# A nanobody against dynein light chain from Aphanomyces

The surface this nanobody covers on its target, dynein light chain from Aphanomyces, is made of an exposed helix, the end of a neighbouring strand and loops near the start of the chain. It mixes greasy side chains with polar ones and with backbone groups available for hydrogen bonding.

Target sequence: MTTRENNKQLETDMDEHGDMKSDVLNQAAVAMEQFSEEKEISKHLKTWLEEKYGPTWHCIVGSEYKTSFTYESKNFIKFNVGKKCITLFRHS

Starting nanobody: QVQLQESGGGLVQPGGSLRLSCAASGFTSKRSLMSWVRQAPGEGREWVSSILWGYGTTYYADSVKGRFTIARDNVKNTLYLLMDSLKSDDTAVYYCARYEPFVPTIDSWGQGTQVTVSS

Folding the sequences together gives this model.
Amino acid sequence: MTTRENNKQLETDMDEHGDMKSDVLNQAAVAMEQFSEEKEISKHLKTWLEEKYGPTWHCIVGSEYKTSFTYESKNFIKFNVGKKCITLFRHS
Amino acid sequence: QVQLQESGGGLVQPGGSLRLSCAASGFTSKRSLMSWVRQAPGEGREWVSSILWGYGTTYYADSVKGRFTIARDNVKNTLYLLMDSLKSDDTAVYYCARYEPFVPTIDSWGQGTQVTVSS
């Protein structure tokens, strides 16, 4: 039962047939191993996504927060890794 | 040099269950993301589920939430997918994949294992 509740760890409209979702999840793990500061984690993820997929991405890293923003369809993801919550979206 | 070997596929009735395994050679780092991806005939590959190896955090596609469970055995370096309540739409070849910090893309794919849900 508890294992299935971990399904709420990811919120996204990214395409199931693309690589973007897996790229983000993998790079989040990379960033969390390289950096302890949330600002550095967010900078890494934003920069990495912009390099591979183009501008303009925004990243929020924290433990608990509420947001409201406009984003380009299929370019939103919010997920937990450890005690951190990471939100990424694309909007110029 | 990562080699991935899937097993456990087969023919199953709707509503049935299967457990897929993916034995991985080599070291799987804390940063590794391991995934199950499936491909039905004539379609592109569809992401099913992922696990962050070190953190244990699991992620699921909406189409499989509540029915599939991804797990790992760190000692055996083996990834699992427990599939319950199988439907005809789940018929596909299932692949495991491993993302590595020093490999820039998903190039570590297994050969796949066929899952067929007969109606």

Residues are numbered sequentially along each chain, with no antibody numbering scheme. The binder's three recognition loops are called CDR1, CDR2 and CDR3. Every structure and every effect on binding here is computed, so take each as a plausible estimate that no experiment has checked.

At the start, the binder's CDR1 lies along the target helix between S22 and E33, and its CDR3 meets target S22. CDR2 reaches target Q9 and L10, the side of the helix, and the strand at N80 and V81. Binder framework residue W47 rests against target L10 and K21 and forms a backbone hydrogen bond with target E16. Each trial edits the working design, meaning the best so far, and is compared with it.

## CDR3 and CDR1 along the helix

Trial 1. What happens when the binder's CDR3 takes Y99H, F102G and T105G together?

Prediction: The edits are expected to help, and all three enter the working design. Binder Y99 leans on target S22 and hydrogen-bonds to it, whereas H99 lies against target N26 and makes a backbone hydrogen bond there. Binder positions 102 and 105 have no lasting contact before or after, and binder K30 stops nestling against target E33. The glycines may let the loop settle differently, but no edit can be credited alone.

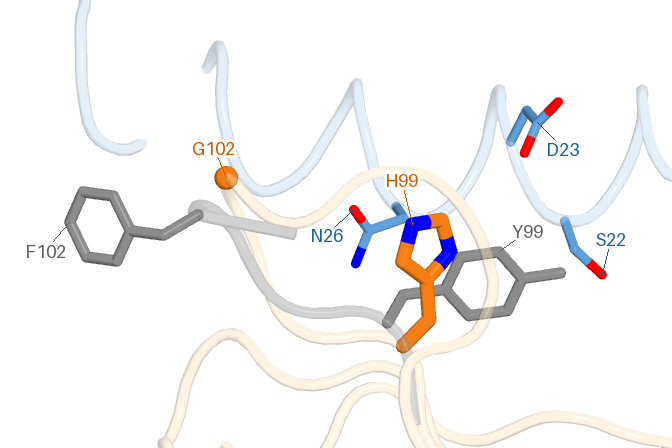
Binder edits Y99H and F102G near target S22, D23 and N26, with old side chains gray, new ones orange and target residues blue. Only one of the repeated predictions is pictured each time, with dashes for its possible hydrogen bonds; the discussion ignores those that don't recur across predictions.

Trial 2. What does L33V do in the binder's CDR1?

Prediction: Modelled binding is weaker, so L33 stays. The leucine spans target S22, L25 and N26, while valine reaches only N26. Shorter by one carbon and branched close to the backbone, valine probably leaves this stretch of helix less well covered.

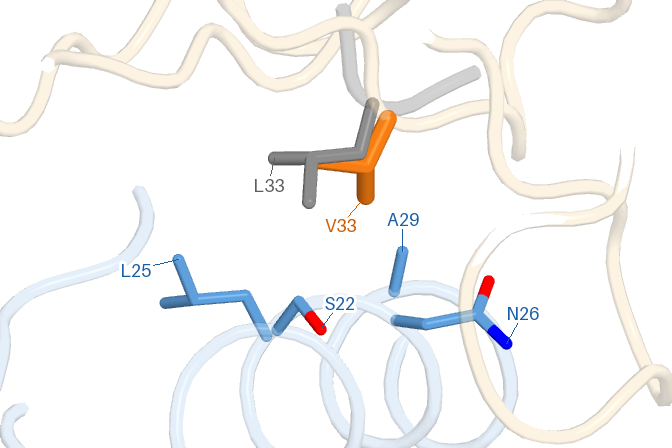
Binder edit L33V beside target S22, L25, N26 and A29.

## Between helix and strand

Trial 3. How does the binder fare with L33H and Y59W?

Prediction: The pair is expected to hurt badly and is dropped. In the working design, binder L33 covers the helix, and binder Y59 lies against target Q9, L10 and L25 while hydrogen-bonding to the backbone of N80. The variant cannot be placed reliably on the target. Histidine is more polar than leucine, and tryptophan is bulkier than tyrosine and lacks its hydroxyl, so either could be responsible.

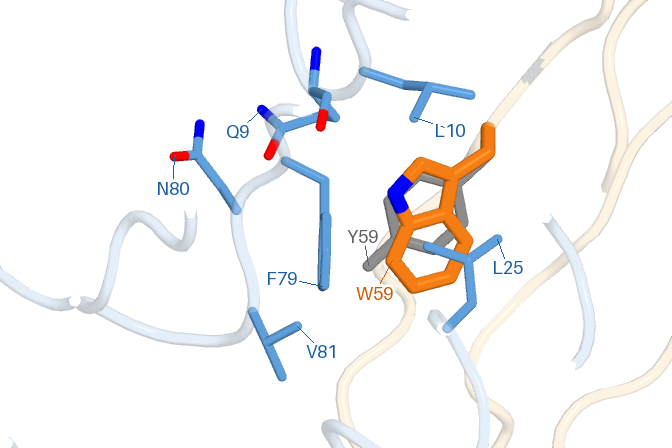
Binder edit Y59W, overlaid on the earlier design's pose, with target Q9, L10, L25 and N80.

Trial 4. What follows from L52V alone, in the binder's CDR2?

Prediction: Computed binding is much weaker, and L52 is retained. The leucine rests against target V81, and with valine the complex has no dependable arrangement. Both side chains are hydrophobic, which suggests that reach and shape matter here as well as greasiness.

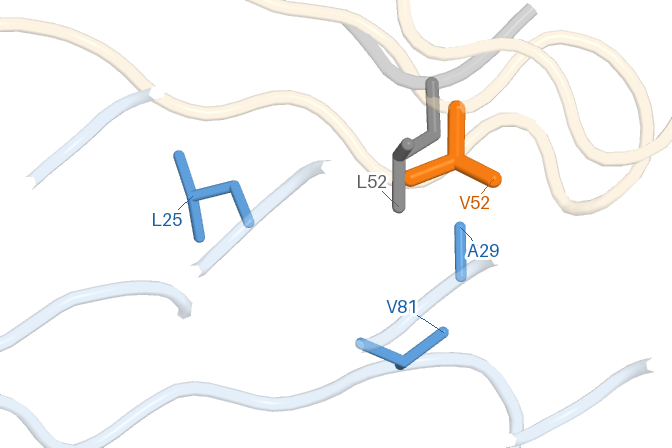
Binder edit L52V with target L25, A29 and V81.

Trial 5. What if the binder takes R31K and L33F in CDR1, with P101H in CDR3?

Prediction: This set is predicted to be very harmful and is left behind. Beforehand, binder R31 lies against target E33, binder L33 sits on the helix, and binder P101 grazes target N26 and V30. Afterwards there is no trustworthy placement from which to read contacts. The larger rings might crowd the helix, though the three edits cannot be separated.

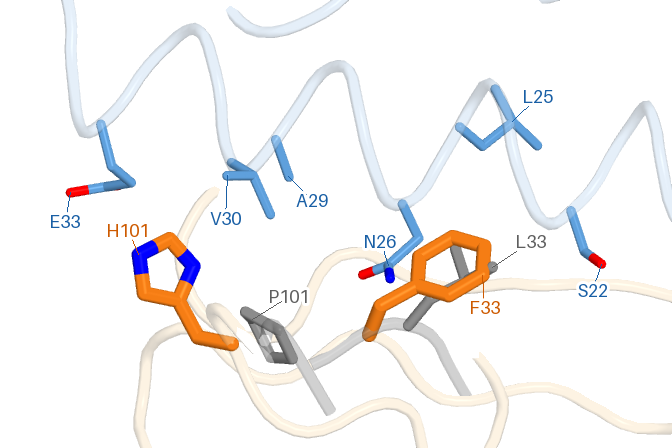
Binder edits L33F and P101H along target S22, L25, N26, A29, V30 and E33.

## CDR2 at the end of the strand

Trial 6. Suppose the binder combines L33V with T57N in CDR2 and E100D in CDR3: what then?

Prediction: Expected binding is about the same, and the working design stands. Binder V33 again reaches only target N26. Binder T57 simply touches target Q9, but N57 hydrogen-bonds to Q9 and to the backbone of N80 and G82, and rests on V81. Binder D100 loses the glutamate's faint contact with target N26, while binder P101 settles against that residue. Since L33V alone is predicted to hurt, the other edits apparently compensate, plausibly through the new bonds to the strand.

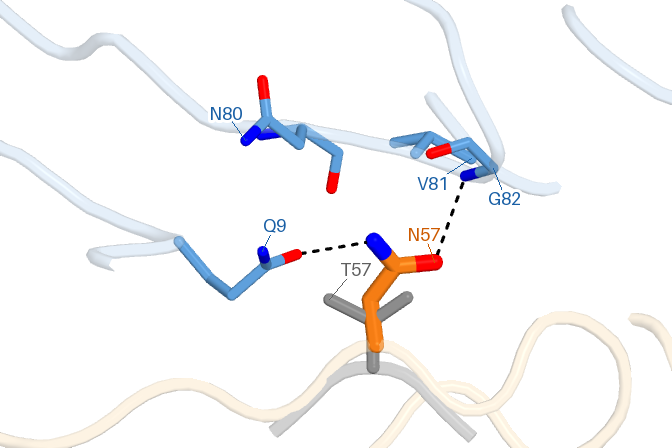
Binder edit T57N among target Q9, N80, V81 and G82.

Trial 7. What does the binder edit T57D do by itself?

Prediction: Modelled binding is much stronger, and D57 joins the working design. The position trades its contact with target Q9 for a place against V81 and a hydrogen bond to the backbone of G82. Elsewhere, binder Y55 gains contact with target A29, and binder G102 makes a backbone hydrogen bond to target N26. A short carboxylate is a good acceptor for a backbone NH, and anchoring CDR2 this way may seat the other loops better too.

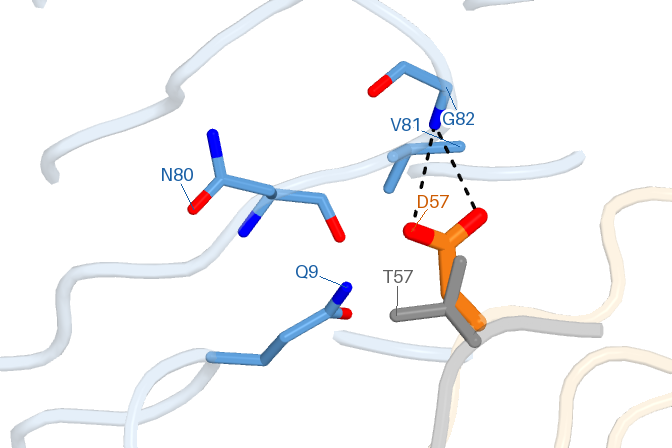
Binder edit T57D beside target Q9, N80, V81 and G82.

## The exposed face of the helix

Trial 8. What comes of R31H, S50M and E100S, one edit in each binder loop?

Prediction: They are predicted to be harmless but of no benefit, and are not kept. Binder H31 touches target E33 as arginine does. Binder S100 keeps the hydrogen bond to target N26, understandably for a bond made through backbone. Binder M50 lies against target S22 and L25, where serine only brushes L25. Target E16 gains contact with binder W47 but also sits near the like charge of binder E46, so repulsion may offset the added packing.

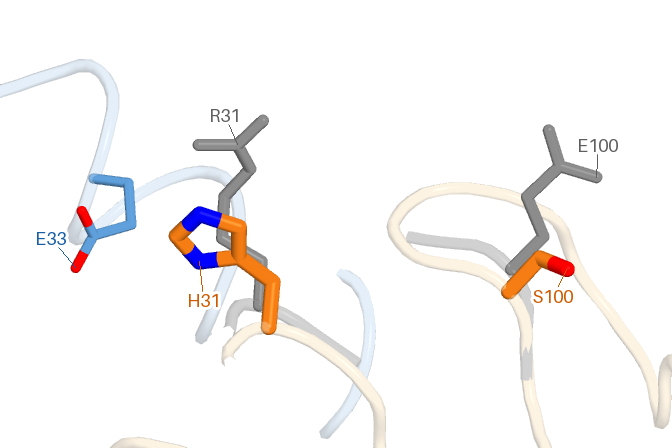
Binder edits R31H and E100S, shown with target E33.

Trial 9. How do H99Y and P101L play out in the binder's CDR3?

Prediction: Together they are expected to hurt, so the working design is unchanged. Binder H99 now only skims target S22 and N26, whereas Y99 contacts D23 and N26 and hydrogen-bonds to D23. Binder L101 grazes target N26 and Q27, in place of proline's N26 and V30. Meanwhile binder E100, G102 and V103 all lose their backbone hydrogen bonds to target N26, a loss that likely outweighs the tyrosine's new contacts.

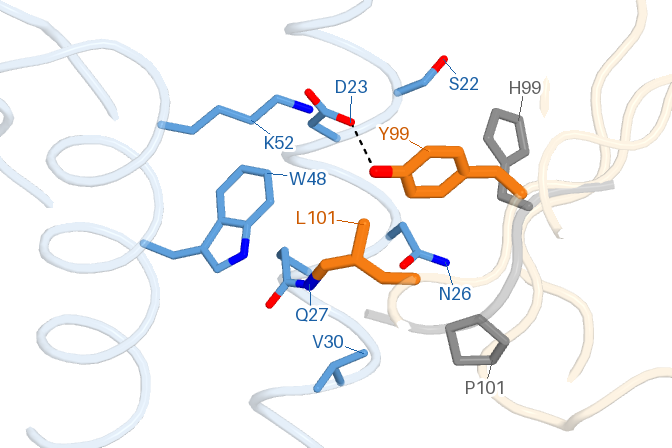
Binder edits H99Y and P101L near target S22, D23, N26, Q27 and V30.

## The strand and the adjoining helix

Trial 10. What is the effect of D57S in the binder's CDR2?

Prediction: Binding is computed to be weaker, and aspartate stays. Serine keeps the hydrogen bond to the backbone of target G82 but loses contact with V81. Binder E100 and V103 also give up backbone bonds to target N26, although binder R31 gains one, and binder K30 and H99 settle against target E33 and N26 respectively. The bond to G82 therefore seems to be only part of what aspartate offers.

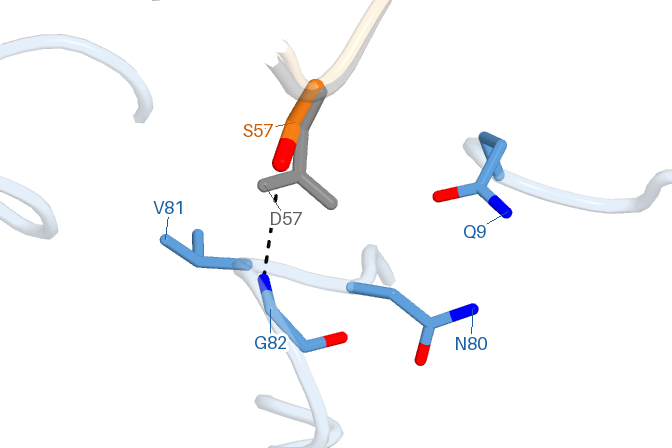
Binder edit D57S with target Q9, N80, V81 and G82.

Trial 11. And if the binder pairs L33V with D57N?

Prediction: Expected binding is much weaker, and neither edit is carried forward. Binder N57 touches target V81 and hydrogen-bonds to Q9 and the backbone of N80 and G82. Yet binder V33 lets go of target S22 and L25, binder L52 and Y55 leave target A29, and binder V103 loses its backbone bond to target N26. Extra hydrogen bonds at the strand apparently do not make up for a looser fit on the helix, and losing aspartate's charge may add to the cost.

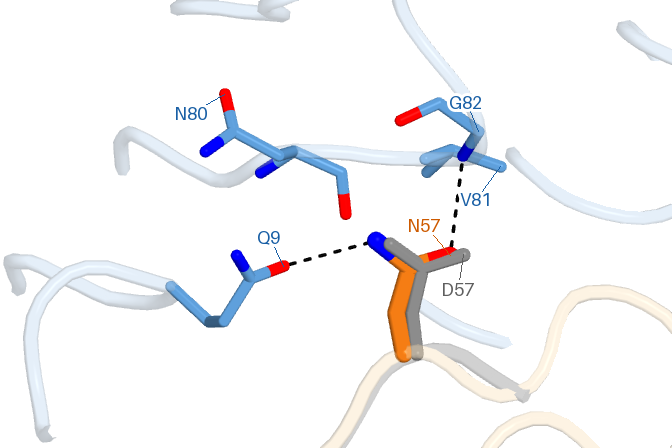
Binder edit D57N among target Q9, N80, V81 and G82.

Trial 12. Where do L33F, Y59E and G102L leave the binder?

Prediction: The combination is predicted to be very harmful and is set aside. It alters binder L33 on the helix, binder Y59 against target Q9, L10, L25 and F79, and binder G102, whose backbone bonds to target N26. No reliable complex emerges. Putting glutamate's charge in a largely greasy site is one plausible cause, but the bulkier residues at the other two positions could contribute.

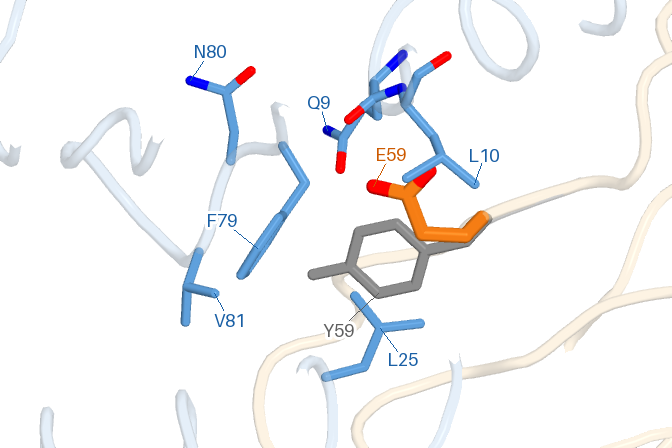
Binder edit Y59E, superimposed on the earlier design's pose, with target Q9, L10, L25 and F79.

## CDR3 and CDR2 on either side of the helix

Trial 13. What does V103Q do in the binder's CDR3?

Prediction: It is expected to hurt and is not adopted. Binder V103 makes a backbone hydrogen bond to target N26, which Q103 only brushes. Binder G102 loses its bond to that asparagine too, although binder H99 moves against it. A side chain can apparently affect backbone bonds by changing how its loop lies.

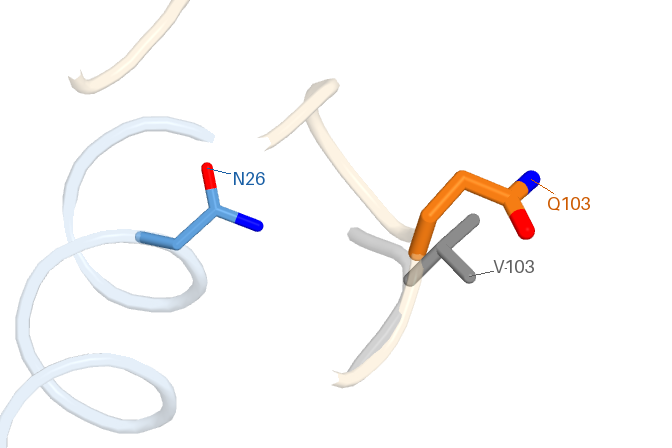
Binder edit V103Q next to target N26.

Trial 14. What about S50L with Y59V, both in the binder's CDR2?

Prediction: Modelled binding is far weaker, so both are discarded. Binder S50 has only a glancing contact with target L25, while binder Y59 bridges the target's loop, helix and strand. The variant's position on the target is uncertain. Valine could hardly cover the ring's area and has no hydroxyl for the backbone of target N80, though the leucine's share in the result is unknown.

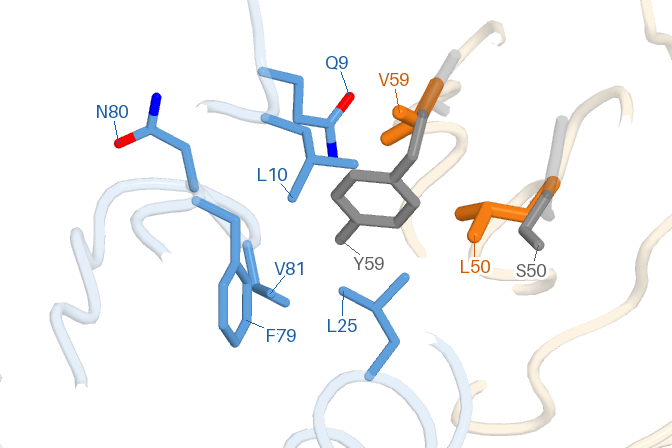
Binder edits Y59V and S50L with target Q9, L10, L25, F79 and N80.

Trial 15. How does the binder respond to L33H and D57Y?

Prediction: These edits are expected to hurt greatly, and the working design stays as it is. They replace the leucine on target S22, L25 and N26 and the aspartate at target V81 and G82, leaving no credible fit to inspect. Tyrosine may be too large for the end of the strand, histidine may suit the helix poorly, or both.

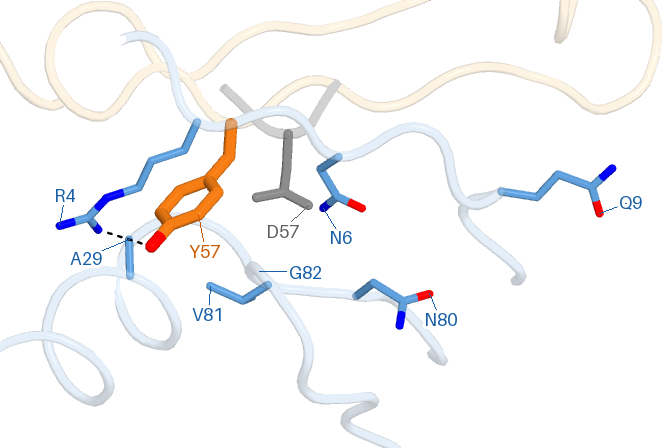
Binder edit D57Y near target Q9, N80, V81 and G82.

Trial 16. What happens with H99N alone in the binder's CDR3?

Prediction: The edit is predicted to be harmful, and H99 remains. Asparagine sits more closely against target N26 than histidine does, but binder G102 loses its backbone hydrogen bond to that residue. As with tyrosine in trial 9, closer contact at this position seems to come at the expense of the rest of the loop.

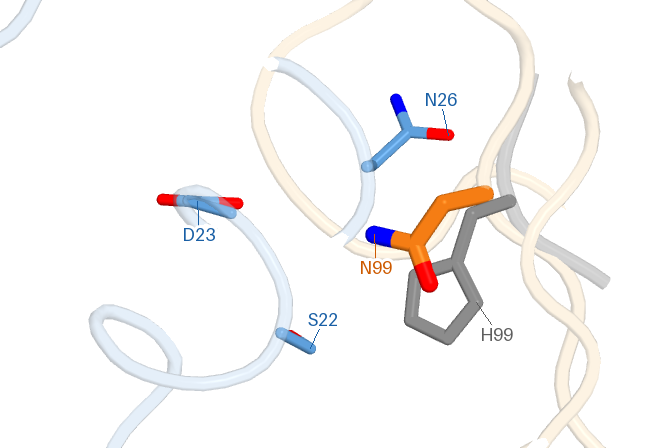
Binder edit H99N beside target S22, D23 and N26.

Trial 17. What do L33I and Y59F do to the binder?

Prediction: Computed binding is much weaker, and the pair is rejected. No new contacts can be read with confidence. Isoleucine moves the branch of the side chain covering target S22, L25 and N26, and phenylalanine removes the hydroxyl that presumably bonds to the backbone of target N80. Even chemically modest edits may upset a close fit, though we cannot tell which matters more.

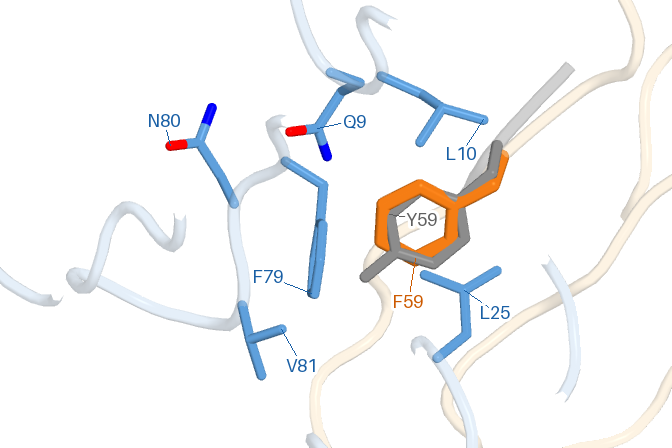
Binder edit Y59F among target Q9, L10, L25, F79 and N80.

## The helix around target A29

Trial 18. What if the binder's CDR3 takes P101L and V103G?

Prediction: Binding is expected to be stronger, and both edits enter the working design. Where proline grazes target N26 and V30, binder L101 rests against N26 and A29. Binder G103 gives up valine's backbone bond to target N26, but binder H99 gains hydrogen bonds to target S22 and N26, including a backbone bond to the latter. Packing is lost between binder R31, L33 and P104 and target E33, N26 and K52, respectively. P101L also appears in trial 9 with a different partner and the opposite outcome, so context seems important. Perhaps glycine frees the loop to lay leucine on the helix.

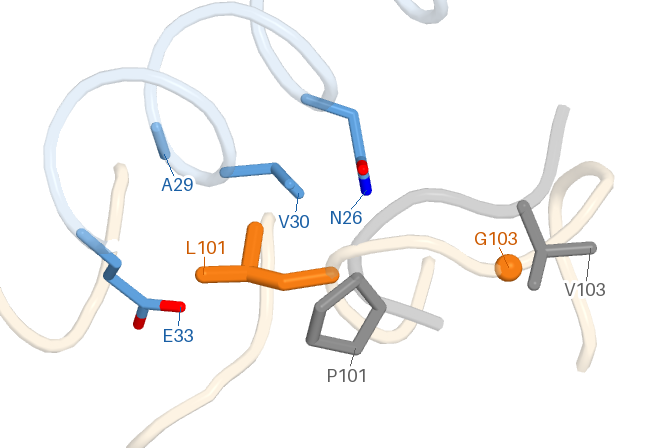
Binder edits P101L and V103G with target N26, A29, V30 and E33.

Trial 19. What does Y55D do in the binder's CDR2?

Prediction: It is predicted to be very harmful, so Y55 stays. The tyrosine covers target A29, M32 and V81, whereas D55 makes a backbone hydrogen bond to target N6. Binder D57 and T58 shift to target K8 and N6, binder L52 and D57 lose target V81, and binder W47 loses target L10, although binder L33 regains target N26. A small charged residue probably cannot cover this hydrophobic patch, and CDR2 appears to slip off it.

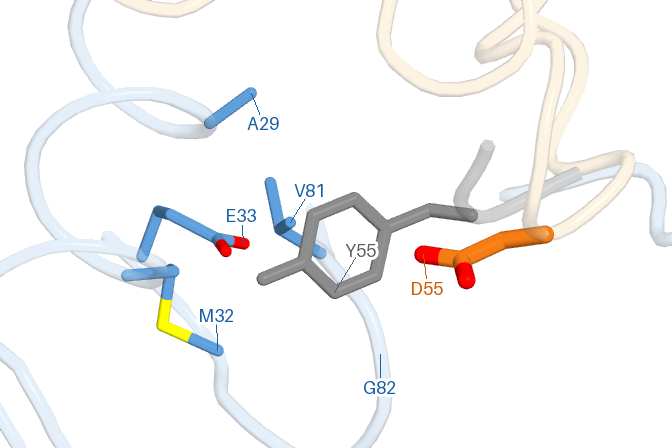
Binder edit Y55D near target A29, M32, E33, V81 and G82.

## The whole interface

The best design overall comes from trial 18. It carries T57D, Y99H, P101L, F102G, V103G and T105G, its interface is modelled with confidence, and its predicted binding is much stronger than that of the start.

Final nanobody: QVQLQESGGGLVQPGGSLRLSCAASGFTSKRSLMSWVRQAPGEGREWVSSILWGYGDTYYADSVKGRFTIARDNVKNTLYLLMDSLKSDDTAVYYCARHELGGPGIDSWGQGTQVTVSS

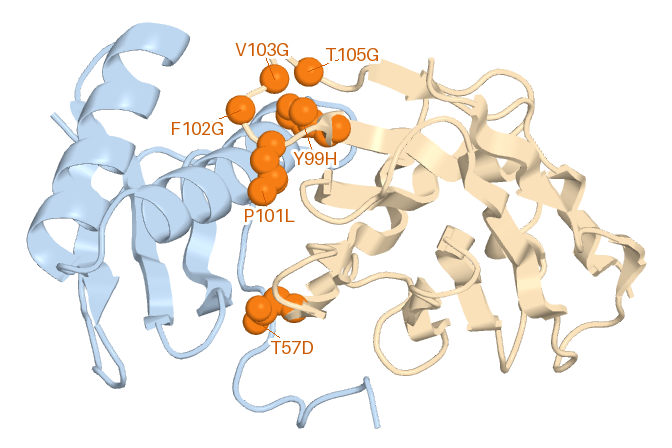
The final complex, with the target pale blue, the binder pale orange and side chains that differ from the start as orange spheres.

The predictions favor hydrophobic cover of the right shape across the helix and strand: binder L33 on target S22 and L25, binder L52 on target A29 and V81, and binder Y55 on target A29, M32 and V81. They also favor keeping binder Y59, with its ring among target L10, L25 and F79 and its hydrogen bond to the backbone of N80, although this position is never edited alone. Binder W47 and K65 hold the target's early loops, and binder R31 forms a salt bridge with target E33, but no trial isolates their worth.

At target V81 and G82, the predictions favor aspartate at binder position 57 over threonine or serine. Around target N26 they favor a CDR3 with histidine at 99 and a backbone free to form hydrogen bonds. Leucine at 101 and the nearby glycines belong to that arrangement, with support only as parts of combinations.

The predictions argue against shortening binder L33 or L52 to valine, putting aspartate in place of Y55, and making CDR3 edits that give up backbone bonds to target N26 without replacing them. An added contact is expected to help only when the interface as a whole gains by it.